The target is the CLAVATA1 receptor kinase from Perkinsela sp. CCAP 1560/4.

Target sequence: MMFPIFLLAHEHETFGQAHEFQLFLMRKILGARQARHPLHETRLVESDMREDDVCIWRGVQCTKGIVTGIVWKQGIRSISLQTVLYEWFPPSIETIDFERLCTRDYVETRCLPGKLRHFRVVACRLRGPFDMQTLPVLLEMLDIRKNDFSGVVHLDLLPQTIQIINLSGNRFTKALVCNHRLPVALQRAYLTQSDEVMFRCICTDEKTLDARLEVGNRSQ

Starting minibinder: MNRYIRPFLEFVLYKLAKDPDLTREQLKKYFFELIKAYEILAGIKLTDEEIRQIEKEFDEFFKN

Modelled complex:
């Protein structure tokens, strides 16, 4: 009776490869400099703990040893990160919740994990364009408030699962909307930009914007 | 570009750097075994079309 033993050995090798893979990606997220230093300087692990188990890292959420979420919020008693690279998230991740992380990068949305349901990156000094048309297809919540994103956003190819969109406090200059293409699941989209930019939300198929779109509090 | 290809490909390149004698066929086998392991452990199911696209991109990357 070798069948049960063979299955156990095969699954053990599979777990080892997957765990090495996610550790590799999690270290890539930190960038080369932070990955070479002891992780306790970032406050992700205590100095007496194993750095090679990503599931014990502060803010990392796992299900059965697989990373499913990351919650990193920088402050007085929290983690201390210098760099976060947004292109290396493990594909298993369903939730990203960042706040006040210092970063110099932009977000390439086509690199975000395919299982992502909640993407919240608030006050992280992110800049450049943000491509709404390559968002993960299972995304339910997008909150990119209080960054320096700029340019034009297209709201006509949103994930059908999207419920909440918050683009507020950025530097977008224009949003293009087709009311008839807005997902049924959408509850609210907050589009108010920084006072420093002229922002227009343009509806291409009707005279008035869908009521779920909030453009701002009296920028009339 | 398939959003799954880059993480897996970079990991395979990392393994190749540690063992430069790996052949293209060995790397391809390793690559797809890793994807299968990820489907099992992470509960992701790739469609046949996604798998074909990933295979095409792997072959294009290593054709040189």

All structures and outcomes here are model predictions, and experiments might show otherwise.

## Round 1: position 40

What does Ile40→Leu do in the binder's second helix? The design ranks better. Ile40 has no steady contact with the target, whereas Leu40 rests against target Phe15, so leucine's differently branched shape probably reaches this hydrophobic surface more easily. The pose also shifts, bringing binder Pro7 against target Trp88. This becomes the working design.

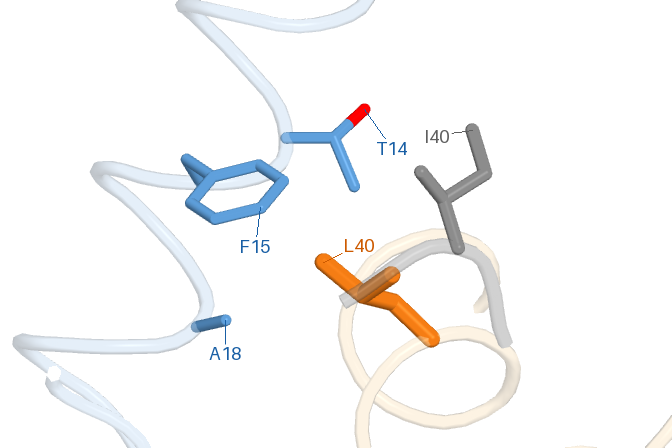
Ile40→Leu beside target Thr14, Phe15 and Ala18, with the old side chain gray, the new one orange and target residues blue. The close-ups each come from a single predicted structure, whose polar contacts are dashed; the description keeps to bonds found in a majority of the models.

## Round 2: positions 36 and 37

How do Lys36→Tyr and Ala37→Gln fare together? The pair ranks worse and is dropped. Lys36 only grazes target Thr14, and Tyr36 finds no steady partner. Ala37 sits against target Gln17 and Ala18, while Gln37 meets Thr14 instead, in a shifted pose. Glutamine may be too long for that spot, though either substitution could be responsible.

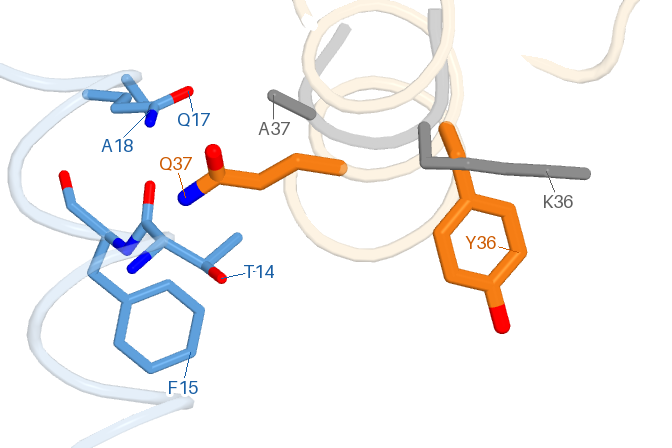
Lys36→Tyr and Ala37→Gln near target Thr14, Phe15, Gln17 and Ala18.

## Round 3: positions 11 and 43

What comes of combining Phe11→Tyr with Gly43→Val? This design ranks worse, so neither is kept. In the first helix, Tyr11 retains phenylalanine's contacts with target Glu20, Phe21 and Phe24 and adds a hydrogen bond to Glu20. In a binder loop, Gly43 hardly reaches target Lys115, while Val43 lies against it, Pro91 and Ser92. The pose shifts and binder Pro7 leaves target Trp88, which may outweigh the added contacts.

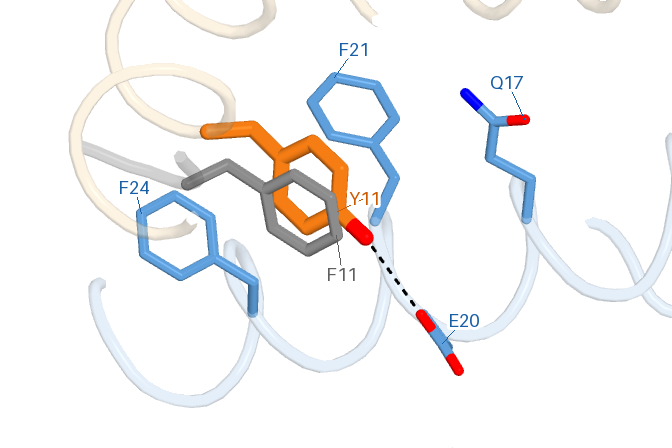
Phe11→Tyr with target Gln17, Glu20, Phe21 and Phe24.

## Round 4: position 42

What happens with Ala42→Asn, at the end of the second helix? It ranks far worse. Ala42 rests on target Pro91, whereas Asn42 touches target Ser92 and Lys115 and forms a backbone hydrogen bond to the latter. A larger, polar residue seems a poor replacement for a methyl group against the proline ring, and alanine stays.

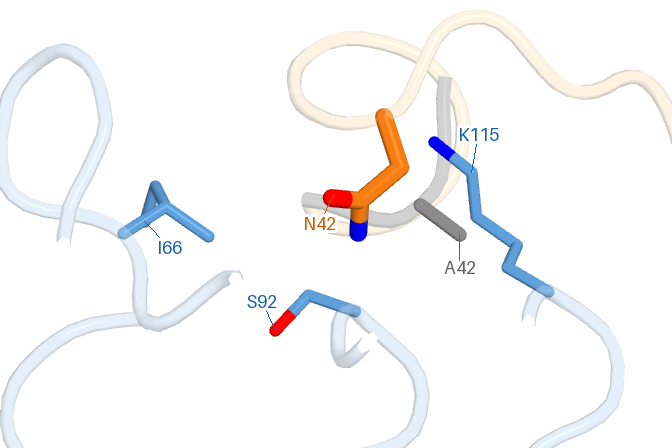
Ala42→Asn near target Ile66, Ser92 and Lys115.

## Round 5: position 15

How does the first helix respond to Lys15→Asn? The result ranks far worse than the working design. Lys15 forms a salt bridge with target Glu20, which the shorter, neutral asparagine scarcely reaches. Losing that charge pair is the likely cost, and lysine is retained.

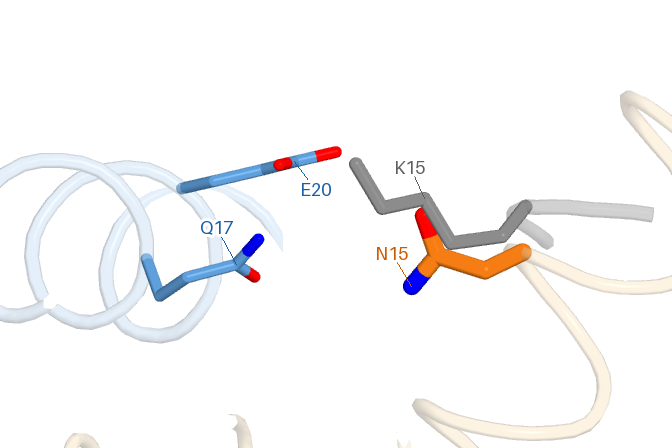
Lys15→Asn with target Gln17 and Glu20.

## Round 6: positions 8 and 33

Where do Phe8→Leu and Glu33→Lys leave the design? Together they rank better, and both enter the working design. Leu8, in the first helix, lies against target Phe21 as phenylalanine did. In the second helix, Glu33 holds a negative charge close to target Glu13, and Lys33 turns that repulsion into a salt bridge. The charge reversal is a plausible explanation, but its share cannot be separated from leucine's.

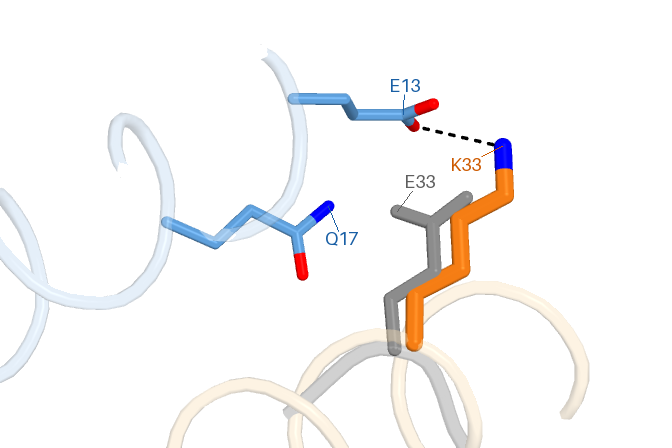
Glu33→Lys beside target Glu13 and Gln17.

## Round 7: position 14

What is the effect of Tyr14→Asp in the first helix? The ranking is about the same. Both side chains touch target Phe24, despite their different size and charge, which suggests that this contact does not depend on an aromatic ring. The working design keeps tyrosine.

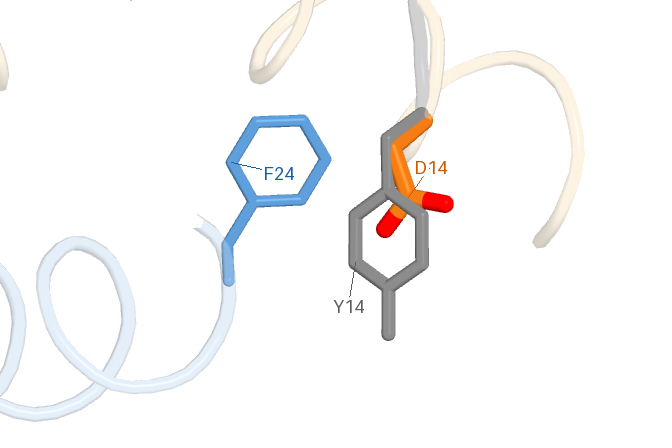
Tyr14→Asp next to target Phe24.

## Round 8: position 11

And Phe11→Ile? It ranks roughly level with the working design and is not adopted. Isoleucine covers the same target residues as phenylalanine: Glu20, Phe21 and Phe24. A branched hydrophobic side chain appears to serve this patch about as well as a ring.

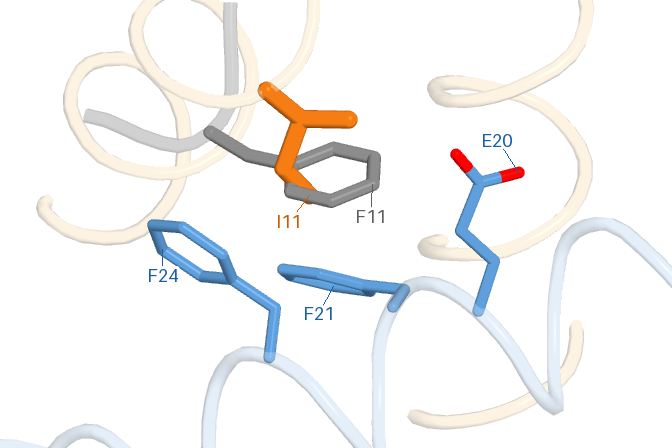
Phe11→Ile against target Glu20, Phe21 and Phe24.

## Round 9: position 8

What follows from Leu8→Tyr? The design ranks far worse, and leucine remains. Tyr8 keeps the contact with target Phe21 and also reaches Pro91. However, the pose shifts, and binder Ala37 loses target Gln17 and Ala18 while Leu40 loses Thr14. The bulkier side chain may be unseating the second helix.

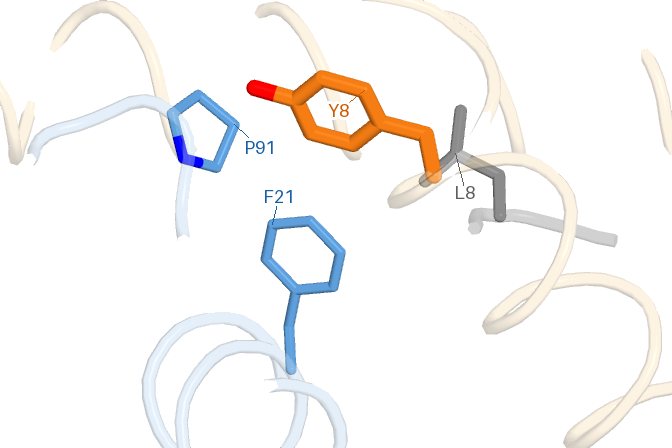
Leu8→Tyr with target Phe21 and Pro91.

## Round 10: positions 36 and 41

How does the second helix take Lys36→Ile with Leu41→His? The combination ranks far worse and is discarded. Ile36 loses lysine's faint touch on target Thr14. Leu41 fills a largely hydrophobic pocket of target Ala18, Phe21, Ile66, Pro91 and Ser92. Of these, His41 keeps only Ile66, turning to hydrogen-bond with target Thr14 and the backbone of Glu11 and Phe15. Vacating the pocket probably costs more than those bonds return, although this round does not isolate it.

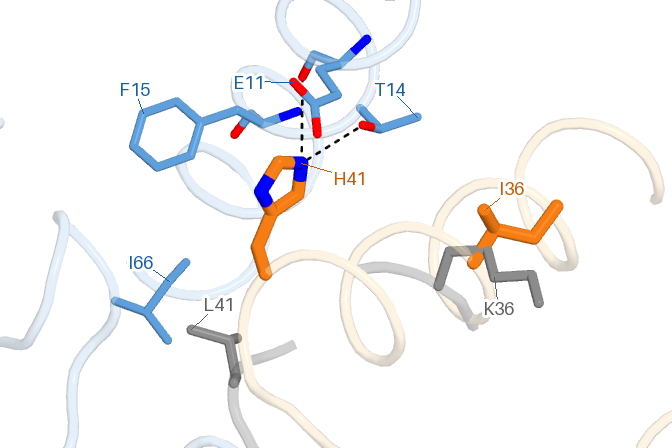
Lys36→Ile and Leu41→His near target Glu11, Thr14, Phe15 and Ile66.

## Round 11: positions 37 and 41

What about Ala37→Glu alongside Leu41→Ile? These rank far worse, leaving the working design unchanged. Glu37 only brushes target Gln17 and Ala18, where alanine sat closely. Ile41 touches target Phe15 and Ile66 but gives up the rest of leucine's pocket. Both positions appear to fit less well, so the loss cannot be assigned to either alone.

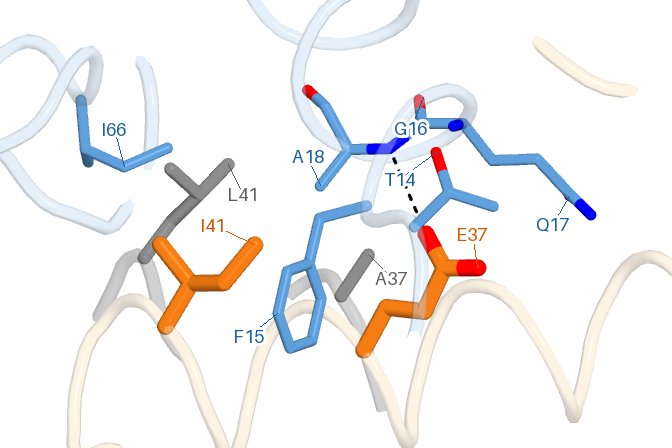
Ala37→Glu and Leu41→Ile with target Thr14, Phe15, Gly16, Gln17, Ala18 and Ile66.

## Round 12: position 8

What does Leu8→Trp bring? It ranks far worse and is set aside. Tryptophan touches target Phe21 just as leucine does, and little changes elsewhere, so the contacts do not explain the drop. Taken with tyrosine, the result suggests limited room for large rings here.

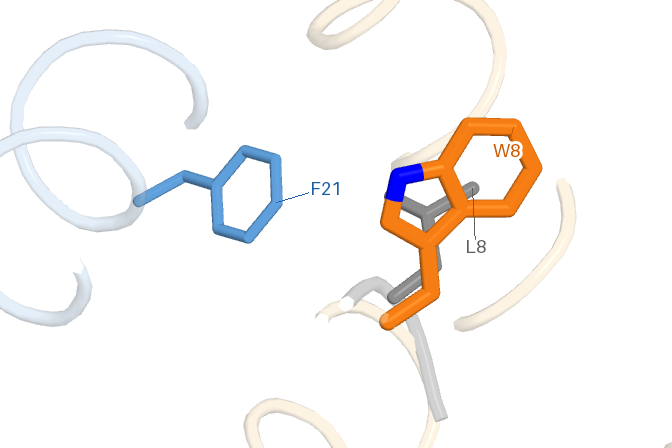
Leu8→Trp beside target Phe21.

## Round 13: position 37

How does Ala37→Arg perform by itself? Arginine ranks far worse, so alanine stays. Arg37 hydrogen-bonds to target Gln17 but loses alanine's close fit against Gln17 and Ala18, and binder Leu40 comes off target Phe15. The helix probably needs a small residue here to lie close, which also fits the results with glutamine and glutamate.

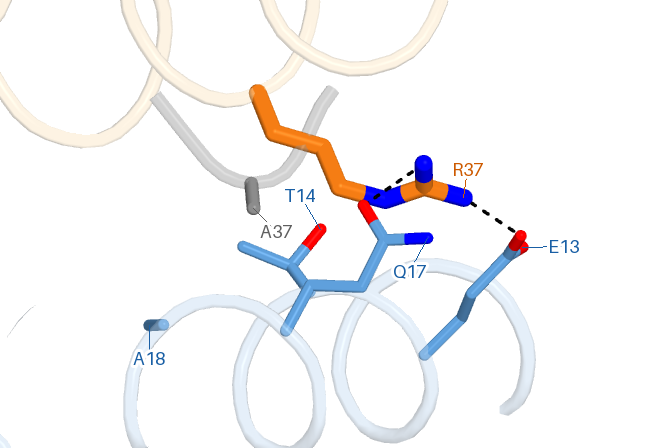
Ala37→Arg near target Glu13, Thr14, Gln17 and Ala18.

## Round 14: position 42

What results from Ala42→Leu? This version ranks far worse and is not carried forward. Leucine retains alanine's contact with target Pro91, but neighboring binder Leu41 loses target Ser92. Since polar asparagine and nonpolar leucine both fare badly, size is the likely problem.

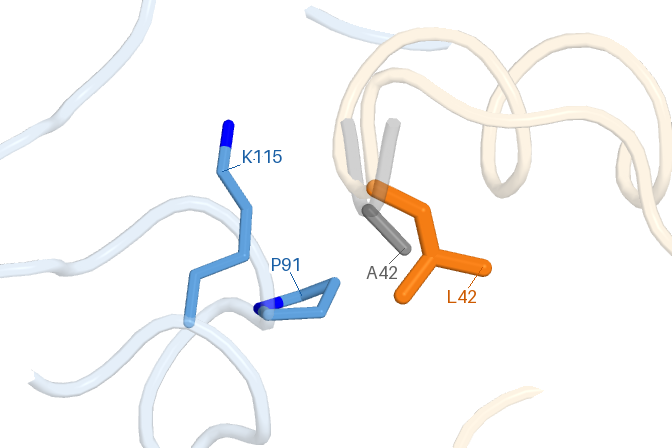
Ala42→Leu with target Pro91 and Lys115.

## Round 15: position 34

How does Leu34→Tyr play out in the second helix? It ranks worse, and the substitution is dropped. Leu34 touches target Phe21 and makes a backbone hydrogen bond to Gln17. Tyr34 instead lies against Gln17 and hydrogen-bonds to target Glu20, while binder Lys33 loses its salt bridge with target Glu13. Accommodating the ring may disturb that neighboring charge pair.

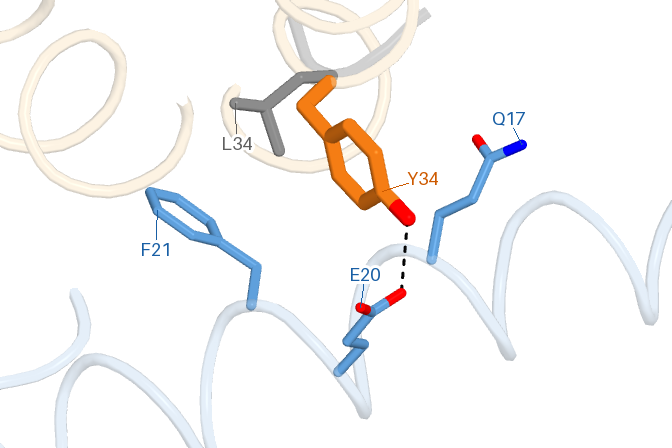
Leu34→Tyr among target Gln17, Glu20 and Phe21.

## Round 16: position 40

What changes with Leu40→Ser? The design ranks worse, so leucine is kept. In the working design, Leu40 covers target Thr14, Phe15 and Ile66, and the small, polar serine holds none of them steadily. As with the original isoleucine, failing to reach this patch seems to be the cost.

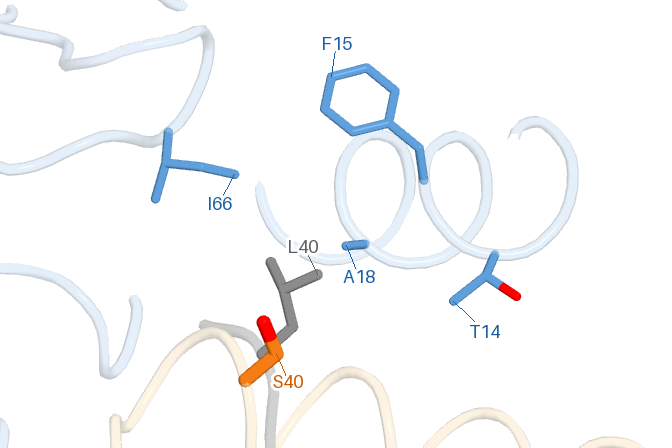
Leu40→Ser with target Thr14, Phe15, Ala18 and Ile66.

## Round 17: position 34

Where does Leu34→Val land? It ranks better and becomes the working design. Valine gives up leucine's contact with target Phe21 and only skims Gln17, so its own contacts do not explain the gain. Elsewhere, binder Arg3 settles against target Arg110, Leu112 and Pro113. A smaller residue may let the binder seat more comfortably, consistent with the result for tyrosine.

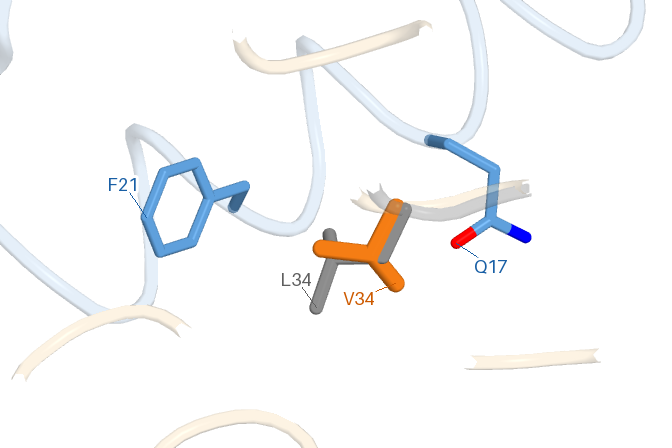
Leu34→Val near target Gln17 and Phe21.

## What the target wants

The best design overall carries Phe8→Leu, Glu33→Lys, Leu34→Val and Ile40→Leu. It ranks far better than the start, and its interface is predicted with confidence.

Final minibinder: MNRYIRPLLEFVLYKLAKDPDLTREQLKKYFFKVIKAYELLAGIKLTDEEIRQIEKEFDEFFKN

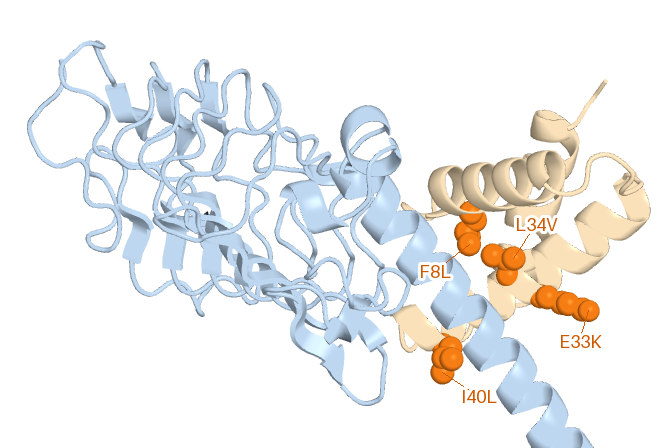
The final complex, with the target pale blue, the binder pale orange and side chains that differ from the start as orange spheres.

The predictions favor hydrophobic side chains of the right shape along the target helix that bears Phe15, Ala18, Phe21 and Phe24. Binder Leu40 covers target Thr14 and Phe15, Leu41 fills the pocket between Ala18, Phe21, Ile66 and Pro91, and Leu8 meets Phe21. Binder position 11 accepts phenylalanine or isoleucine, and position 14 tolerates even aspartate. Binder Arg3 and Tyr4 hydrogen-bond to the backbone of target loops and nearby residues in the final model, though neither was varied.

The modelled preference is for small residues where the second helix lies close: alanine at 37 and 42, and valine at 34. Positive charge appears to suit the target's glutamates, with Lys33 facing Glu13 and Lys15 worth keeping, although its salt bridge with Glu20 is not among the final model's contacts. The predictions disfavor tyrosine or tryptophan at 8, larger side chains at 34, 37 and 42, and, less certainly, replacing Leu41. New hydrogen bonds repeatedly fail to improve the ranking when they come at the expense of close packing.